Target, a polymerase beta nucleotidyltransferase domain-containing protein from Gammaproteobacteria: MVTMNAIVALCDNGFMSTESNAPLLARLAALLAEQPDIQLAIVFGSLASGRLRSDSDVDVAVLADEPISQERKARLIELLAQTSARPVDLVDLRTAGVPIRRSVLLGGRRLLCRDKAAYASLLSRMLADSADFLPYRERLLRQRRDAWIR

Starting minibinder: MSLEEKYNKILEESKKRAREYFEEFKEEIKKLSDDPEVIEEAYIEFWEEMFKEFFKFLDKQFKNEKEEEFKNEILAEVFMFLQDLKEKSLR

The site was a largely helical face of the target, where Leu106, Tyr119, Leu123 and Leu127 offered nonpolar surface, flanked by the basic side chains of Arg102, Arg109, Arg110 and Lys116. The binder's second and third helices lay across it, and its first and second also reached the target's C-terminal stretch around Trp148. Residues numbered above 100 all belong to the target, and every mutation was in the binder. Nothing was measured: all structures and outcomes came from computational prediction.

The first variant combined Phe55→Leu, in helix 2, with Glu69→Lys, in helix 3. Phe55 had rested against Ser124, while Glu69 had no lasting contact with the target. In simulations of the complex, the variant was predicted to bind more favorably than the starting design, and it became the current lead. Leu55 kept Ser124 and also reached Leu127, whereas Lys69 stayed off the target. A branched aliphatic side chain may have fitted beside Leu127 better than a flat ring, though the charge reversal could also have contributed.

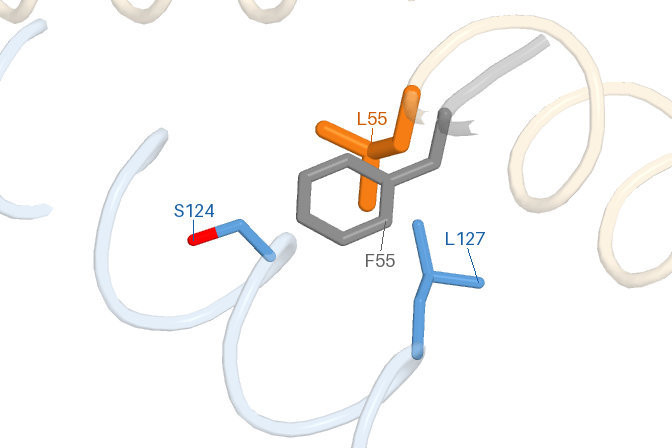
Phe55→Leu beside Ser124 and Leu127, with the old side chain in gray, the new one in orange and target residues in blue. The close-ups each come from a single predicted structure, whose polar contacts are dashed; some don't hold up in repeat predictions, and the text doesn't count them.

Trp47→Met changed a helix 2 residue that only grazed Leu106. Incorporating it was predicted to boost affinity, and it was carried forward. Met47 likewise just brushed Leu106, and the binder's Tyr21 and Phe46 lost their packing on Ala147 and Leu141, respectively. These contacts did not explain the gain; perhaps the flexible methionine was easier to accommodate than a bulky indole.

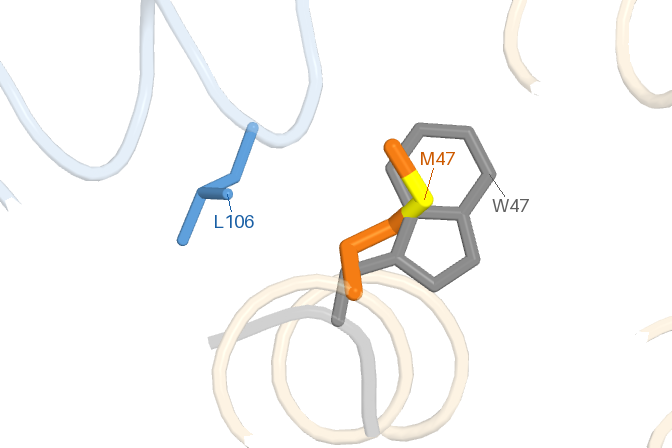
Trp47→Met beside the target's Leu106.

Glu45→Asp was paired with Met80→Glu. Glu45, in helix 2, had made marginal contact with Arg102, and Met80, in helix 3, had lain against Arg110, Lys116 and Tyr119. What the pair produced was weaker predicted binding, so the current lead stood. Asp45 formed a salt bridge with Arg102, and Glu80 did so with Arg110 and Lys116. However, the binder shifted, losing the hydrogen bond from Gln83 to Tyr119 and the salt bridge from Glu87 to Arg109. The new ion pairs may not have made up for methionine's packing.

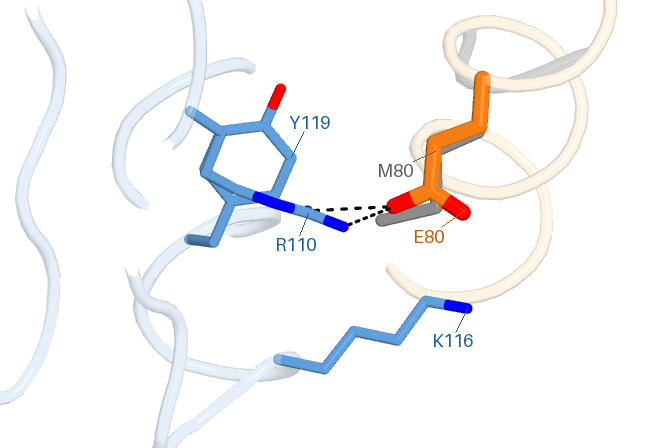
Met80→Glu with the target's Arg110, Lys116 and Tyr119, the old binder superimposed on the new pose.

Lys63→Pro altered a loop residue with no persistent target contact. The computed comparison with the current lead was roughly a tie, and the mutation was not kept. Pro63 also stayed clear of the target, and the loop apparently tolerated its more rigid backbone.

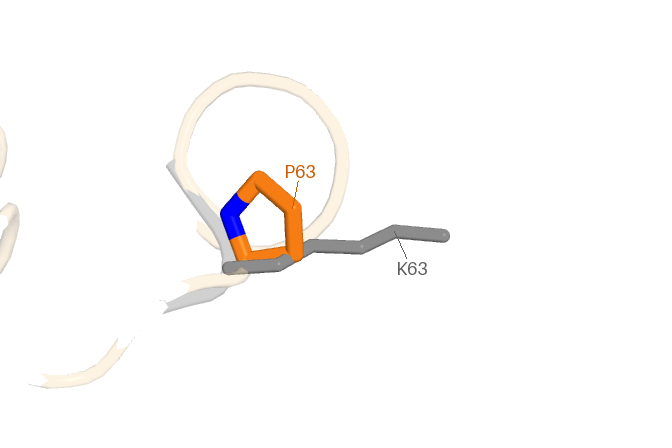
Lys63→Pro, the old binder superimposed on the new pose, with no target residue near enough to draw.

Another variant joined Leu32→Tyr, at a helix 1 position off the interface, to Met80→Leu, at the position touching Arg110, Lys116 and Tyr119. Following these mutations, predicted binding was greatly reduced, and both were dropped. Leu80 retained the same partners and Tyr32 found none, while the binder's Asn72 lost touch with Ala120. So modest a change hardly accounted for the loss. Leucine's branching may have fitted poorly, or the tyrosine may have disturbed the binder's own fold.

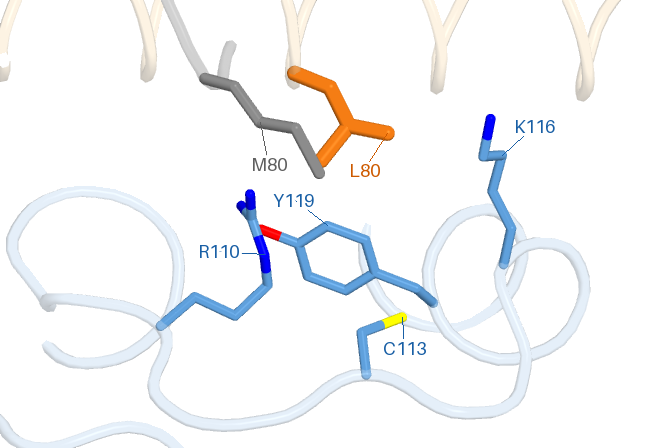
Met80→Leu among the target's Arg110, Cys113, Lys116 and Tyr119.

Glu87→Asp shortened a helix 3 side chain that packed against Arg109 and formed a salt bridge with it. Per the model, binding moved neither clearly up nor down, and the current lead remained. Asp87 preserved both interactions, and packing on Lys116 passed from the binder's Met80 to its Glu77. The exact reach of residue 87 seemed to matter little.

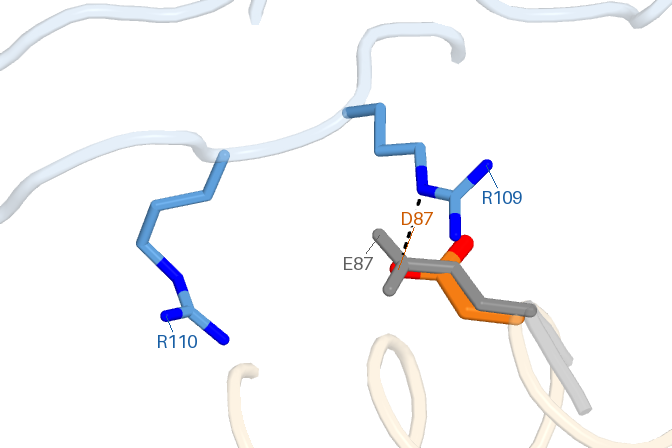
Glu87→Asp near the target's Arg109 and Arg110.

Glu45→Met and Glu48→Met together replaced acids in helix 2. Glu45 had only skimmed Arg102, but Glu48 had formed a salt bridge with it, packed on it and on Leu106, and hydrogen-bonded to Ser130. The variant was predicted to bind less favorably than the current lead and was set aside. Met45 lay on Phe133 and Leu134, and Met48 on Leu106, Met126, Leu127 and Ser130, while the binder's Ile44 left Gly107. The added nonpolar contact probably did not compensate for leaving Arg102 without these acidic partners.

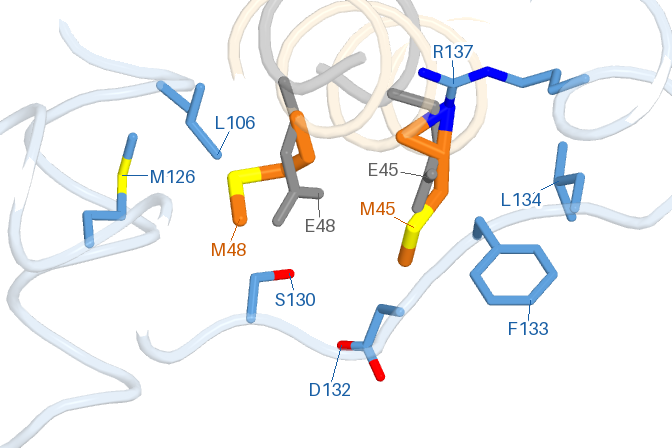
Glu48→Met and Glu45→Met with the target's Leu106, Met126, Ser130, Asp132, Phe133, Leu134 and Arg137.

Glu48→Ala, at that same partner of Arg102 and Ser130, was combined with Phe79→Leu in helix 3, where the ring had contacted Leu106, Tyr119 and Leu123. Incorporating both was predicted to reduce affinity sharply, and neither was retained. Ala48 merely grazed Leu127 and Ser130, and Leu79 kept only Leu123. The binder moved, and its Glu41 took up a salt bridge with Arg102. Losing a polar anchor and shrinking a hydrophobic one could each have been costly, but their effects could not be separated.

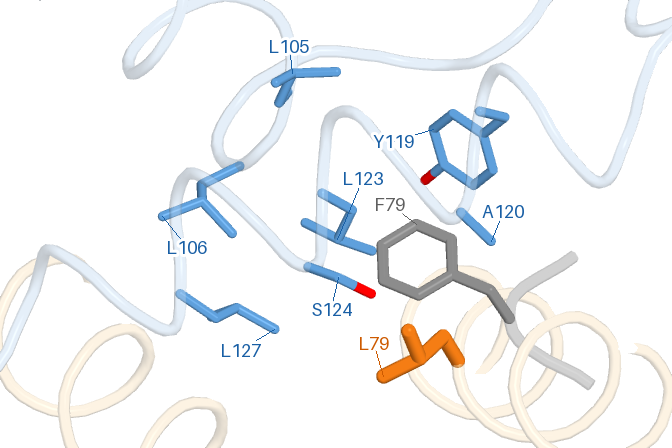
Phe79→Leu among the target's Leu105, Leu106, Tyr119, Ala120, Leu123, Ser124 and Leu127.

Phe46→Tyr came with Met80→Ser. In the current lead, Phe46 of helix 2 had no stable target contact, and Met80 still spanned Arg110, Lys116 and Tyr119. The pair produced much weaker modelled binding and was discarded. Tyr46 reached Leu141, Ser80 offered only a hydrogen bond to Arg110, and the pose shifted, parting the binder's Asn72 from Ala120. Serine was probably too small to cover the surface that methionine had occupied, although a role for Tyr46 could not be excluded.

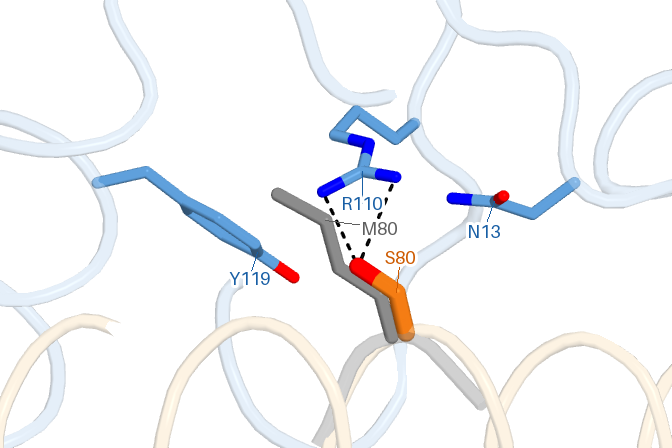
Met80→Ser with the target's Asn13, Arg110 and Tyr119, the old binder superimposed on the new pose.

Phe46→Leu and Met80→Tyr changed the same positions, the former away from the target and the latter against Arg110, Lys116 and Tyr119. In predicted binding, the advantage went to the current lead by a wide margin, so it stayed. Leu46 touched Leu141, and Tyr80 met Arg110 and Tyr119 but not Lys116. The binder shifted, and Gln83 lost its hydrogen bond to Tyr119. Charged, branched, small and aromatic replacements for Met80 had all accompanied losses, suggesting that the site suited a flexible, unbranched nonpolar chain, though none was tested alone.

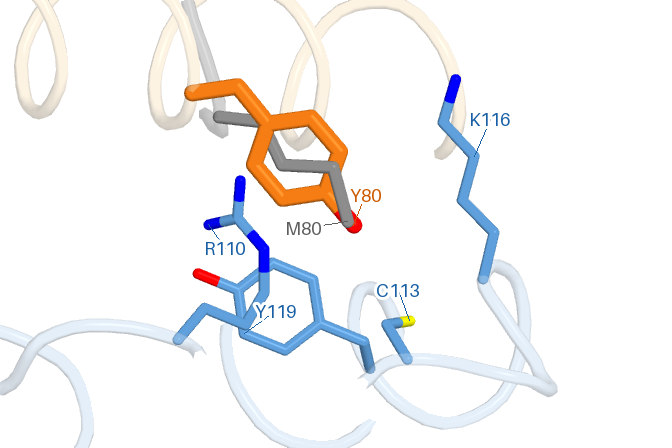
Met80→Tyr among the target's Arg110, Cys113, Lys116 and Tyr119.

Glu87→Ile removed the charge from the residue paired with Arg109. Following this mutation, computed binding was essentially unaltered, and the glutamate was kept. Ile87 packed on Arg109 without a salt bridge, and the binder's Gln83 gained a hydrogen bond to the backbone of Leu105. The ion pair appeared dispensable, perhaps because such bonds contribute little when exposed to water, or because the new hydrogen bond offset its loss.

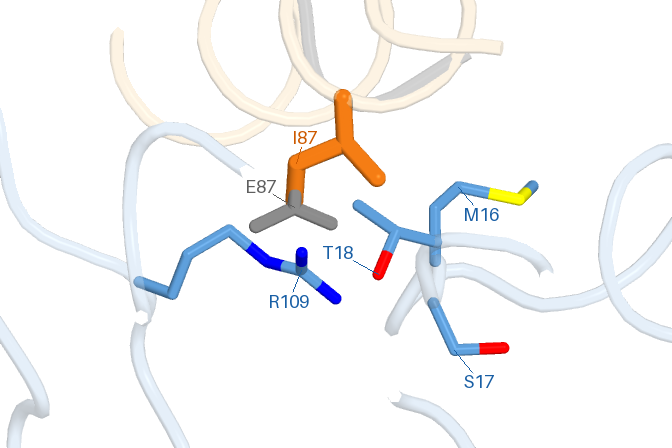
Glu87→Ile with the target's Met16, Ser17, Thr18 and Arg109, the old binder superimposed on the new pose.

Glu45→Asp, at the residue skimming Arg102, was tried again with Ala76→Leu in helix 3, where alanine scarcely reached Lys116 and Ala120. Per the model, binding moved upward, and this variant became the current lead. Asp45 again formed a salt bridge with Arg102, while Leu76 packed against Lys116, Tyr119 and Ala120, plausibly filling space that alanine had left open. Either mutation could have supplied the gain. The result also pointed to Met80→Glu as the likelier liability in the earlier Asp45 variant.

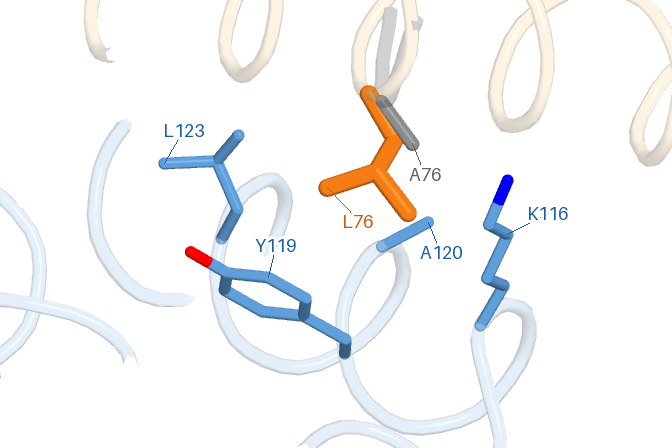
Ala76→Leu with the target's Lys116, Tyr119, Ala120 and Leu123, the old binder superimposed on the new pose.

Phe79→Tyr added a hydroxyl to the ring that now lay on Leu106 and Leu123. In simulations, this variant was predicted to bind about as favorably as the current lead, which it did not replace. Tyr79 packed on Leu105, Tyr119 and Leu123 and hydrogen-bonded to Tyr119 and the Leu105 backbone. Those bonds may only have repaid the cost of stripping water from the hydroxyl and giving up Leu106.

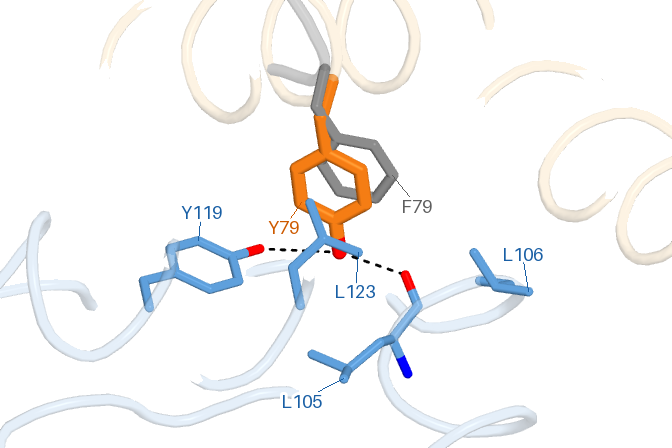
Phe79→Tyr among the target's Leu105, Leu106, Tyr119 and Leu123.

Glu28→Asp accompanied Leu75→Tyr. Glu28, in helix 1, no longer had a consistent target contact, whereas Leu75, in helix 3, sat against Leu123, Ser124 and Leu127. Incorporating the pair was expected to reduce affinity, and it was not adopted. Asp28 remained off the target, Tyr75 kept the leucines but lost Ser124, and the binder's Phe51 came away from Leu127. The larger ring probably crowded this hydrophobic cluster, although its effect was not isolated.

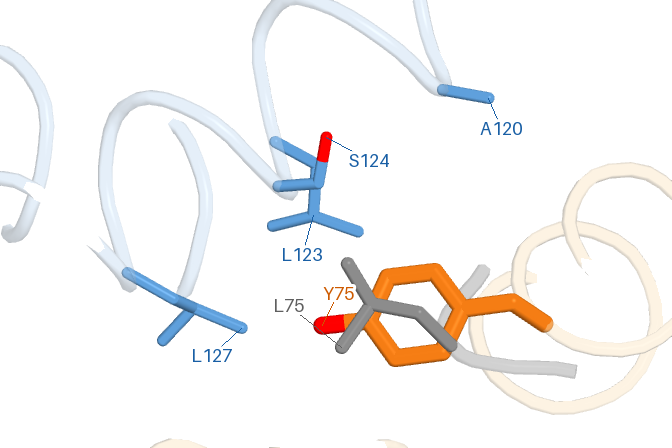
Leu75→Tyr among the target's Ala120, Leu123, Ser124 and Leu127.

Gln83→Asn shortened a helix 3 amide that hydrogen-bonded to Arg110 and Tyr119. It left predicted binding about the same and was not carried forward. Asn83 barely reached Tyr119, and the binder's Asp84 lost its salt bridge with Arg110. These polar links apparently added little net stability.

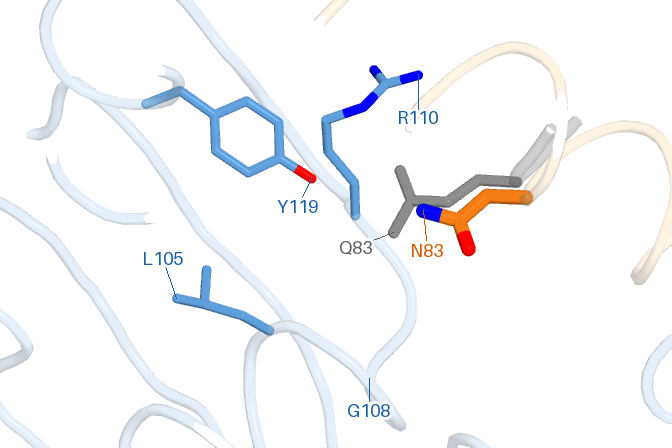
Gln83→Asn near the target's Leu105, Gly108, Arg110 and Tyr119.

The best design overall carried Glu45→Asp, Trp47→Met, Phe55→Leu, Glu69→Lys and Ala76→Leu. It was predicted to bind far better than the starting design, through a confidently modelled interface on helices 2 and 3 that no longer included the target's Trp148.

Final sequence: MSLEEKYNKILEESKKRAREYFEEFKEEIKKLSDDPEVIEEAYIDFMEEMFKEFLKFLDKQFKNEKEEKFKNEILLEVFMFLQDLKEKSLR

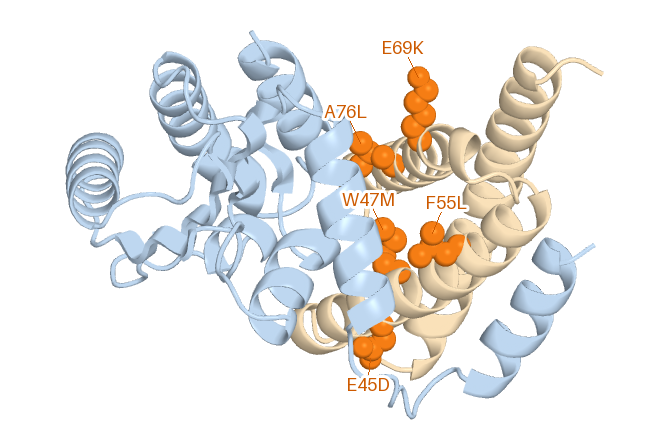
The final complex, with the target in pale blue, the binder in pale orange and side chains that differ from the start as orange spheres.

For this target, the predictions favored a closely fitted nonpolar core: leucines at binder positions 55 and 75, with Phe51, against Leu127 and its neighbors; phenylalanine or tyrosine at 79 on Leu123; and Leu76 and Met80 alongside Lys116 and Tyr119. Methionine was preferred to tryptophan at 47, near Leu106. The favored polar feature was acidic character facing Arg102, supplied by Glu48 and Asp45, whereas positions 83 and 87 tolerated the loss of their polar bonds.

The changes to avoid, all inferred from paired mutations, were replacing Met80, removing the acid at 48, shrinking the ring at 79 and putting a bulky aromatic at 75. Extra salt bridges or hydrogen bonds did not reliably improve predicted binding, least of all when they came at the expense of existing packing.